Mutating a nanobody against a bacterial ferredoxin family protein

The target is a bacterial ferredoxin family protein: MTARKVPRERIPWHPSVEIAKCTGCRVCYEFCQHGVYEWDETAGRPVVARPLNCLVGCSGCQPRCPAGAVSFPDVAEIAALIREIRRELTEGDQAANSRPNRRA

The starting binder is a nanobody, numbered sequentially along its chain: EVQLVESGGGLVQPGGSLRLSCAASGFTLSNYAMAWFRQAPGKEREGVSGISSSGGYAYYADSVKGRFTISSDNAKNTVYLQMNSLRPEDTAVYYCAFGDPPYIMVPFEEKYDYWGKGTLVTVSS

Predicted complex (target, then binder):
């Protein structure tokens, strides 16, 4: 296999919420079925508590925010980043087959 | 035994329309996310549009919003791209693709595991 999938933690794809625009309607929190958000009862606002639970390529919560407070990273930039990381991993796999693992 | 066959490409004048089709066989498209990509000569392949099978949401690249519409017909196991108001910069080979999980709609190549052979669209006066 000459290419492998990029580890999820290396892809910065997740929602951001602009708190100044947020109205506290809970829609993003209630819509997401992947546990990305928690609800801060004191502030009345969502928290992106588990950004790595967001599926790379999912942005369904964005159009559901009536205040336009939910945003995602630029698609072209993320696409370019994924391509770069995949190339690095392919080259690293070829090198790693002949070397011991480094101590962390 | 799994096949994706694109059709509907061709030569069209600027301002014209084309409808691309991608017929799937050997599996059920409704269990997958579906997308269209394109590659112009000398450029990286880019995502054009995607649709999740479960959510009904569609994504469009900024360059095609308002002009292109993605849709699917589960009974025919087919995904479509209606392309209106075509411009010379839309000239490319267009590919359909499907991927797992079915909830994604933003077409990142890594998330799509099966690809058609492509159909050429040329927009020229």
């Amino acid at each position: 296999m000459t290419a492998r999938k990029v580890p999820r933690e290396r892809i910065p794809w997740h929602p951001s919420v602009e708190i100044a625009k947020c109205t506290g309607c809970r829609v993003c929190y209630e819509f997401c079925q992947h546990g990305v958000y928690e609800w801060d009862e004191t502030a009345g606002r969502p928290v992106v508590a588990r950004p790595l639970n967001c599926l790379v390529g999912c942005s369904g919560c964005q159009p559901r925010c009536p205040a336009g407070a939910v945003s995602f990273p630029d698609v072209a930039e993320i696409a370019a980043l994924i391509r770069e990381i995949r190339r690095e991993l392919t080259e690293g796999d070829q090198a790693a087959n002949s070397r011991p693992n480094r101590r962390a | 035994e799994v096949q994706l066959v694109e059709s509907g490409g061709g030569l069209v004048q600027p301002g014209g329309s084309l409808r691309l089709s991608c017929a799937a066989s050997g599996f059920t498209l409704s269990n997958y996310a579906m997308a269209w990509f394109r590659q112009a000569p000398g450029k990286e392949r880019e995502g054009v549009s995607g649709i999740s099978s479960s959510g009904g949401y569609a994504y469009y690249a900024d360059s095609v919003k308002g002009r292109f519409t993605i849709s699917s017909d589960n009974a025919k196991n087919t995904v479509y791209l209606q392309m209106n108001s075509l411009r010379p910069e839309d000239t490319a080979v267009y590919y359909c693709a499907f991927g797992d999980p079915p909830y994604i709609m933003v077409p990142f190549e890594e998330k799509y595991d099966y690809w058609g052979k492509g159909t050429l669209v040329t927009v020229s006066s």

All structures and changes in binding described here are computed predictions, not measurements.

The first variant carries A33P+Y103G, and the predicted outcome is a large loss of binding. In the starting binder, Ala33 in CDR1 has no consistent contact with the target, while Tyr103 in CDR3 rests against the target's His34 and Leu55. The variant cannot be placed reliably on the target. Glycine removes the ring and proline may distort CDR1, but their effects cannot be separated.

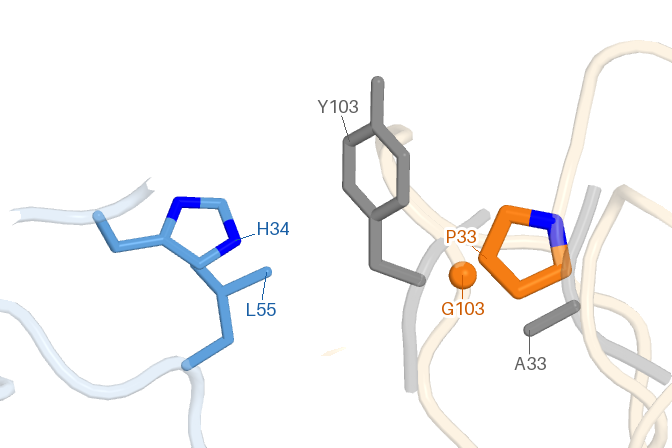
A33P+Y103G near target His34 and Leu55, with old side chains in gray, new ones in orange and target residues in blue. Dashes in these pictures mark polar contacts in a single prediction; the discussion ignores those that don't recur across predictions.

What F108I does to predicted binding is weaken it greatly. The binder's Phe108, in CDR3, sits in a hydrophobic pocket formed by the target's Trp13, Val56, Gly57, Val75, Ile78, Ala79 and Ile82. With isoleucine, no convincing complex emerges. This smaller, branched side chain is also hydrophobic, but probably cannot fill the pocket as the flat ring does.

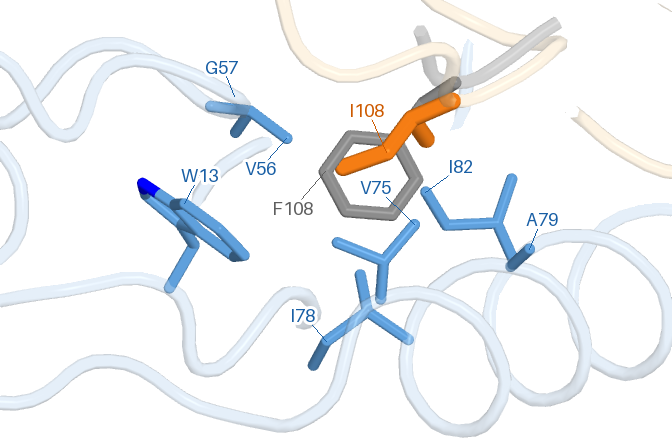
F108I among target Trp13, Val56, Gly57, Val75, Ile78, Ala79 and Ile82.

For the binder carrying M105I, the modelled association is disfavored relative to the starting design. Met105 in CDR3 makes a backbone-to-backbone hydrogen bond with target Gly57 and lies against target Ser59. Isoleucine keeps neither contact, and the binder shifts. Its Ile104, Pro107 and Glu109 pick up target Leu55, Val75 and Arg86, respectively, but it loses contact with target Pro63 and Trp13, and its Glu44 gives up a salt bridge to target Arg83. Branching so close to the backbone may disturb the pairing with Gly57.

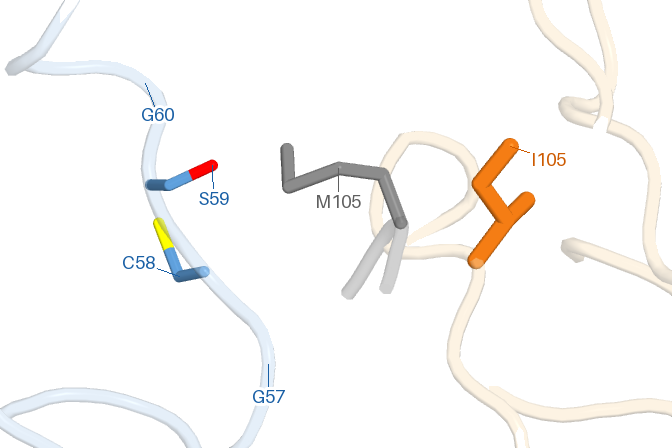
M105I beside target Gly57, Cys58, Ser59 and Gly60.

With Y103R+K111R, predicted binding improves over the starting design. At binder position 103, arginine trades tyrosine's packing against target His34 and Leu55 for a hydrogen bond to target Gln33. Further along CDR3, Arg111 lies against target Val56 as the lysine did, although it comes close to the like charge of target Lys5. Either mutation could supply the gain, and both are carried forward.

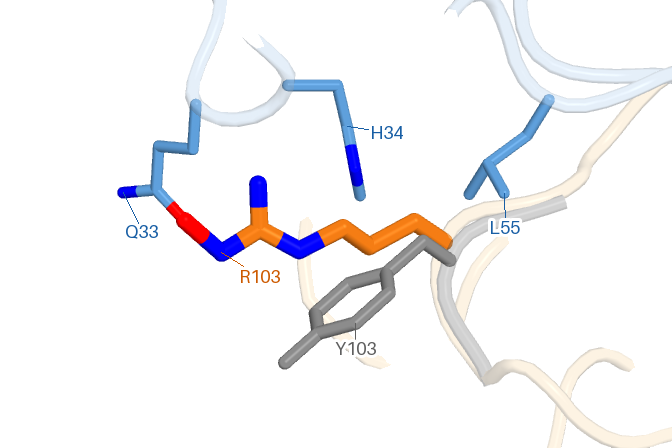
Y103R beside target Gln33, His34 and Leu55.

I104Y, added to this design, is expected to give a poorer binder. Ile104 in CDR3 covers target Gly57. Tyrosine keeps that contact and also reaches target Val56, but the binder's Pro101 loses its contact with target Leu55. The larger ring seems to gain its extra contact at the expense of the loop's fit nearby.

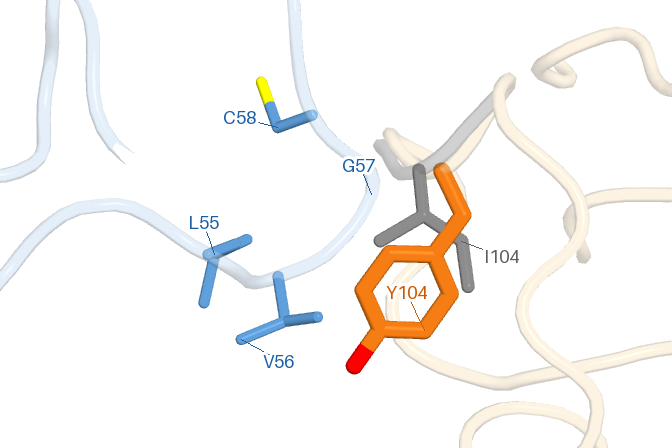
I104Y beside target Leu55, Val56, Gly57 and Cys58.

The computed outcome of R103I+F108H is a large loss of binding, and the variant has no dependable bound position. Isoleucine's side chain cannot make Arg103's hydrogen bond to target Gln33, and histidine offers the hydrophobic pocket a smaller, more polar ring than Phe108. The F108I result makes position 108 a likely cause, though this pair does not isolate it.

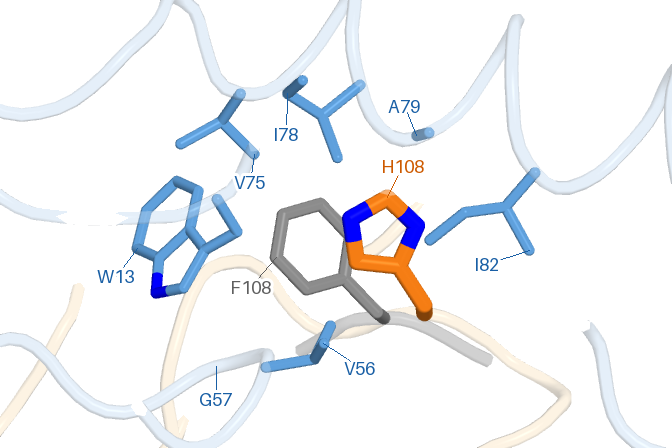
F108H, overlaid on the earlier design's pose, among target residues including Trp13, Val56, Val75 and Ile82.

What F108E does to modelled binding is weaken it severely. The binder loses the ring that filled the pocket between target Trp13 and Ile82, and no reliable complex is found. Burying glutamate there would strip water from a charged group without offering it a partner, which probably explains the loss.

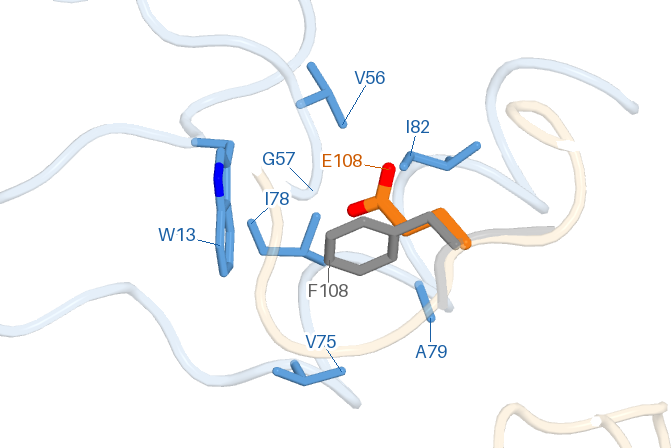
F108E, overlaid on the earlier design's pose, among target residues including Trp13, Val75, Ile78 and Ile82.

For the binder carrying D113E, the predicted association is on par with the best design so far. Asp113, near the end of CDR3, only grazes target Lys5, and glutamate has no lasting contact. Keeping the same charge at the edge of the interface appears to change little, and Asp113 stays.

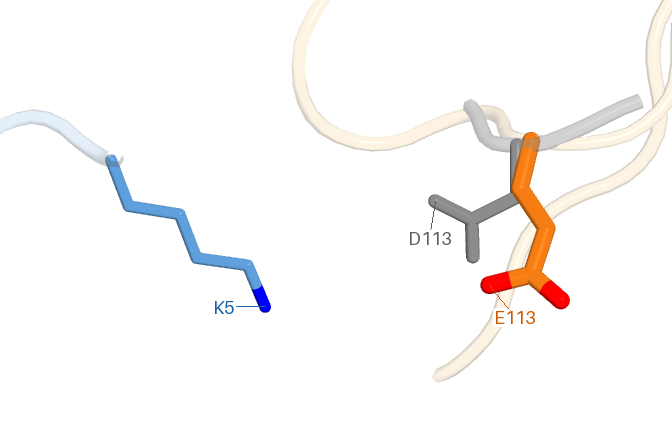
D113E near target Lys5.

With Y59M, computed binding deteriorates sharply versus the best design so far. The binder's Tyr59, in CDR2, leans on target Val75, which also meets binder Val106 and Phe108. The methionine variant has no well-defined position on the target. A rigid ring may complete this cluster in a way that a flexible chain cannot.

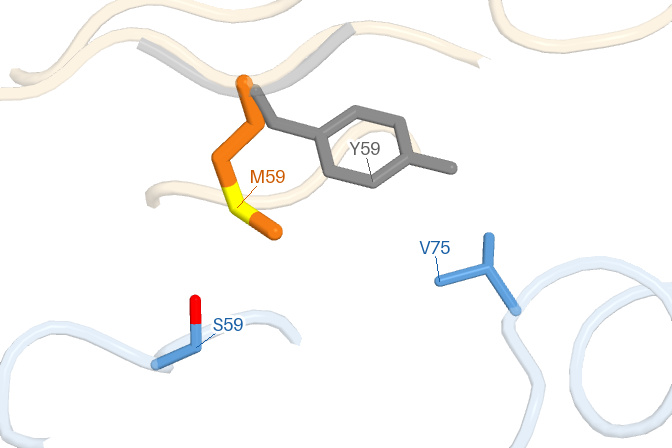
Y59M, overlaid on the earlier design's pose, near target Ser59 and Val75.

I104T+V106I is predicted to give a far poorer binder. Thr104 only brushes target Gly57 and Cys58, whereas isoleucine packed against Gly57. Ile106, also in CDR3, retains valine's contacts with target Trp13, Gly57 and Val75, including the backbone hydrogen bond to Gly57. Elsewhere, binder Met105 loses target Ser59, while binder Tyr57 gains a hydrogen bond to target Arg64 and binder Asp113 a salt bridge to target Lys5. These polar additions apparently fail to offset looser central packing, though neither mutation can be blamed alone.

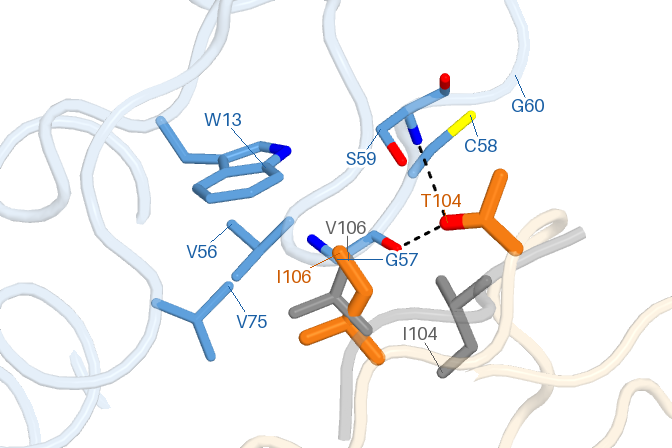
I104T+V106I beside target Trp13, Val56 through Gly60, and Val75.

The predicted outcome of R103H is no real change in binding. Histidine gives up the hydrogen bond to target Gln33 and makes only a glancing contact with target Cys58. That bond therefore seems dispensable, a reason not to credit it with the earlier gain from Y103R+K111R. The binder keeps Arg103.

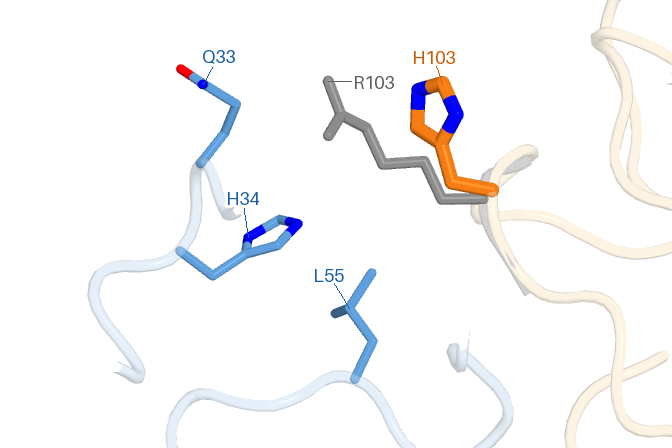
R103H beside target Gln33, His34 and Leu55.

What Y57I+R103L does to computed binding is weaken it greatly. The binder's Tyr57, in CDR2, lies against target Pro63 and Arg64, whereas isoleucine finds no stable partner. Leu103 loses the bond to target Gln33 and merely skims target His34, Leu55 and Cys58. Both substitutions leave nonpolar side chains with little to pack against, which may be costly at either site.

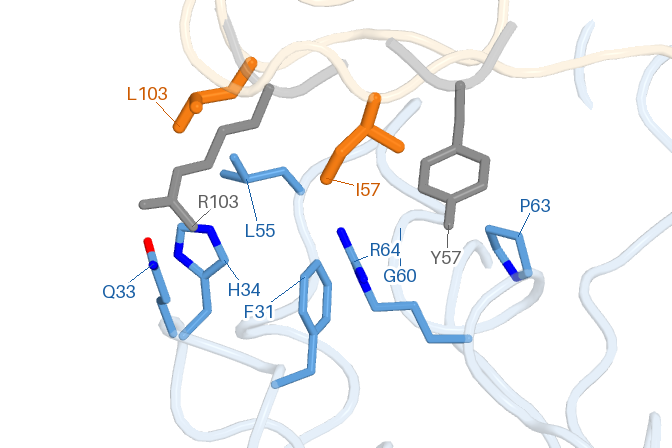
Y57I+R103L with target residues including Gln33, His34, Leu55, Pro63 and Arg64.

For the binder carrying V106A+E110W, the modelled association is strongly disfavored, and no trustworthy arrangement emerges. Alanine trims the side chain that met target Trp13, Gly57 and Val75. Tryptophan replaces Glu110 in CDR3, which hydrogen bonds to the backbone of target Val6 and rests against Val6 and Ile82. A cavity at one site, or crowding and a lost bond at the other, could be responsible.

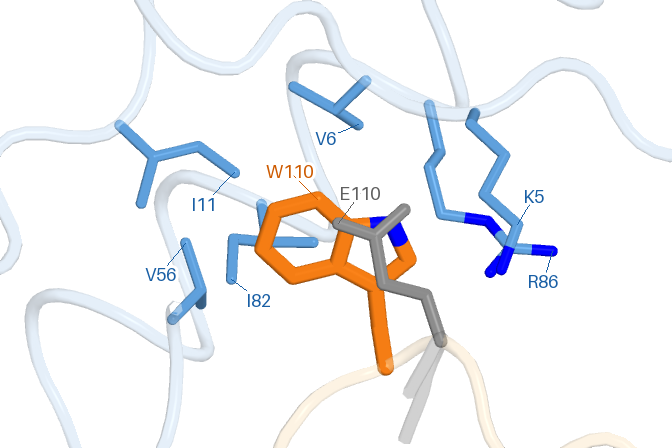
E110W, overlaid on the earlier design's pose, near target Lys5, Val6, Ile11, Val56, Ile82 and Arg86.

With I104D, predicted binding deteriorates greatly. The isoleucine that covered target Gly57 becomes a short, charged aspartate, and the binder can no longer be positioned with confidence. A carboxylate is probably a poor substitute for nonpolar cover beside the backbone hydrogen bonds.

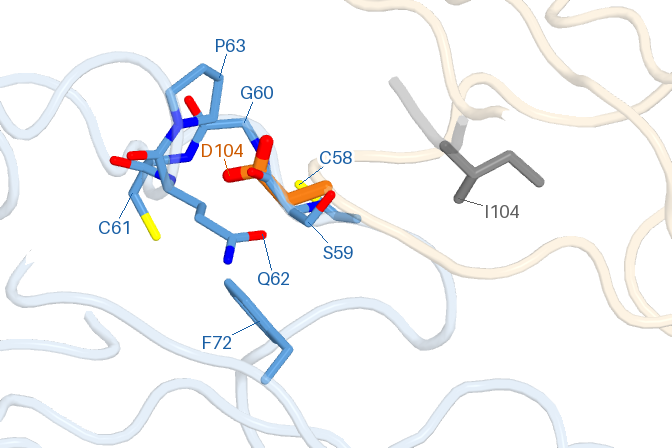
I104D, overlaid on the earlier design's pose, near target Cys58 through Pro63 and Phe72.

Y57T is expected to give a better binder than the best design so far. Tyrosine packed against target Pro63 and Arg64, while threonine only just reaches them, so the contacts do not explain the gain. The ring is evidently unnecessary. A small polar residue may suit this site better than tyrosine or isoleucine, although isoleucine was tested only alongside R103L. Thr57 is carried forward.

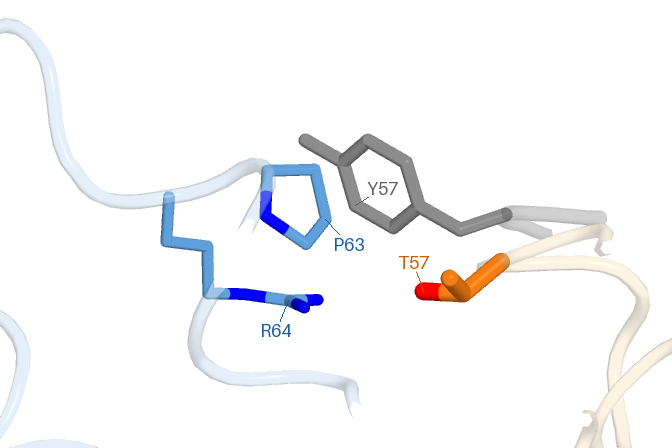
Y57T beside target Pro63 and Arg64.

The modelled outcome of Y59R+F108W is a large loss of binding, with no credible complex. Arginine brings a charge to where Tyr59 met target Val75, and tryptophan may be too bulky for the pocket that holds Phe108. Both binder positions have already proved sensitive to single mutations, so either could account for the loss.

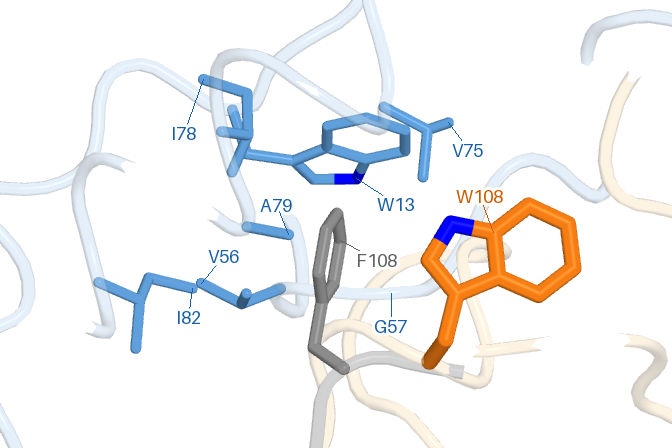
F108W, overlaid on the earlier design's pose, among target residues including Trp13, Val56, Val75 and Ile82.

What I104E does to predicted binding is weaken it drastically. As with aspartate, replacing the isoleucine over target Gly57 leaves the binder's placement uncertain. The longer side chain brings no rescue, suggesting that the trouble is negative charge rather than reach.

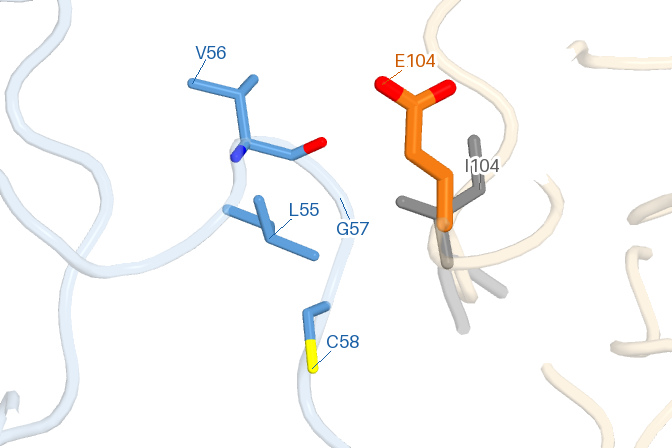
I104E, overlaid on the earlier design's pose, near target Leu55, Val56, Gly57 and Cys58.

The best design overall carries Y57T+Y103R+K111R and is predicted to bind far better than the start, with moderate confidence in its modelled interface. Its sequence is: EVQLVESGGGLVQPGGSLRLSCAASGFTLSNYAMAWFRQAPGKEREGVSGISSSGGTAYYADSVKGRFTISSDNAKNTVYLQMNSLRPEDTAVYYCAFGDPPRIMVPFEERYDYWGKGTLVTVSS

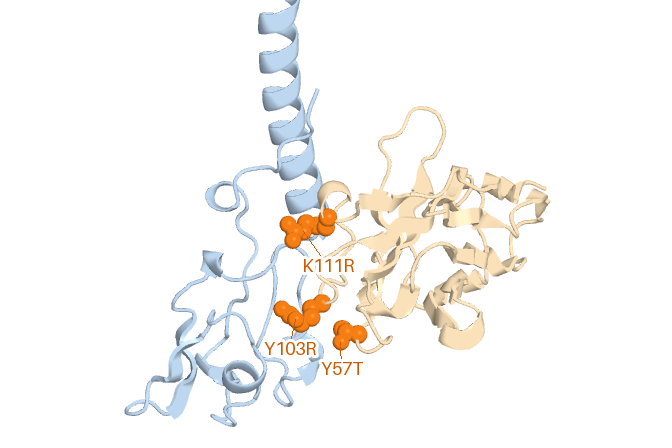
The final complex, with the target in pale blue, the binder in pale orange and the side chains changed from the start as orange spheres.

Against this target, the predictions favor an interface carried by CDR3. Binder Met105 and Val106 pair their backbones with target Gly57, Ile104 covers that glycine, and Phe108 fills the pocket between target Trp13 and the helix running through Val75 and Ile82. Phenylalanine fares best at 108, nonpolar isoleucine at 104, unbranched methionine at 105, and tyrosine at CDR2 position 59, against target Val75. Around this core, binder Pro101 meets target Leu55, Glu110 hydrogen bonds to target Lys5 and Val6, and framework Glu44 forms a salt bridge with target Arg83. These residues, like Val106, have not been tested individually.

There is more freedom at the edges. The predictions favor small, polar threonine at binder position 57 and accept arginine or histidine at 103 alongside Arg111, which in the final model packs against target Val56 and hydrogen bonds to its backbone. They disfavor acidic residues at 104 or 108, a bulky ring at 104, branching near the backbone at 105, and loss of the aromatic ring at 59 or 108.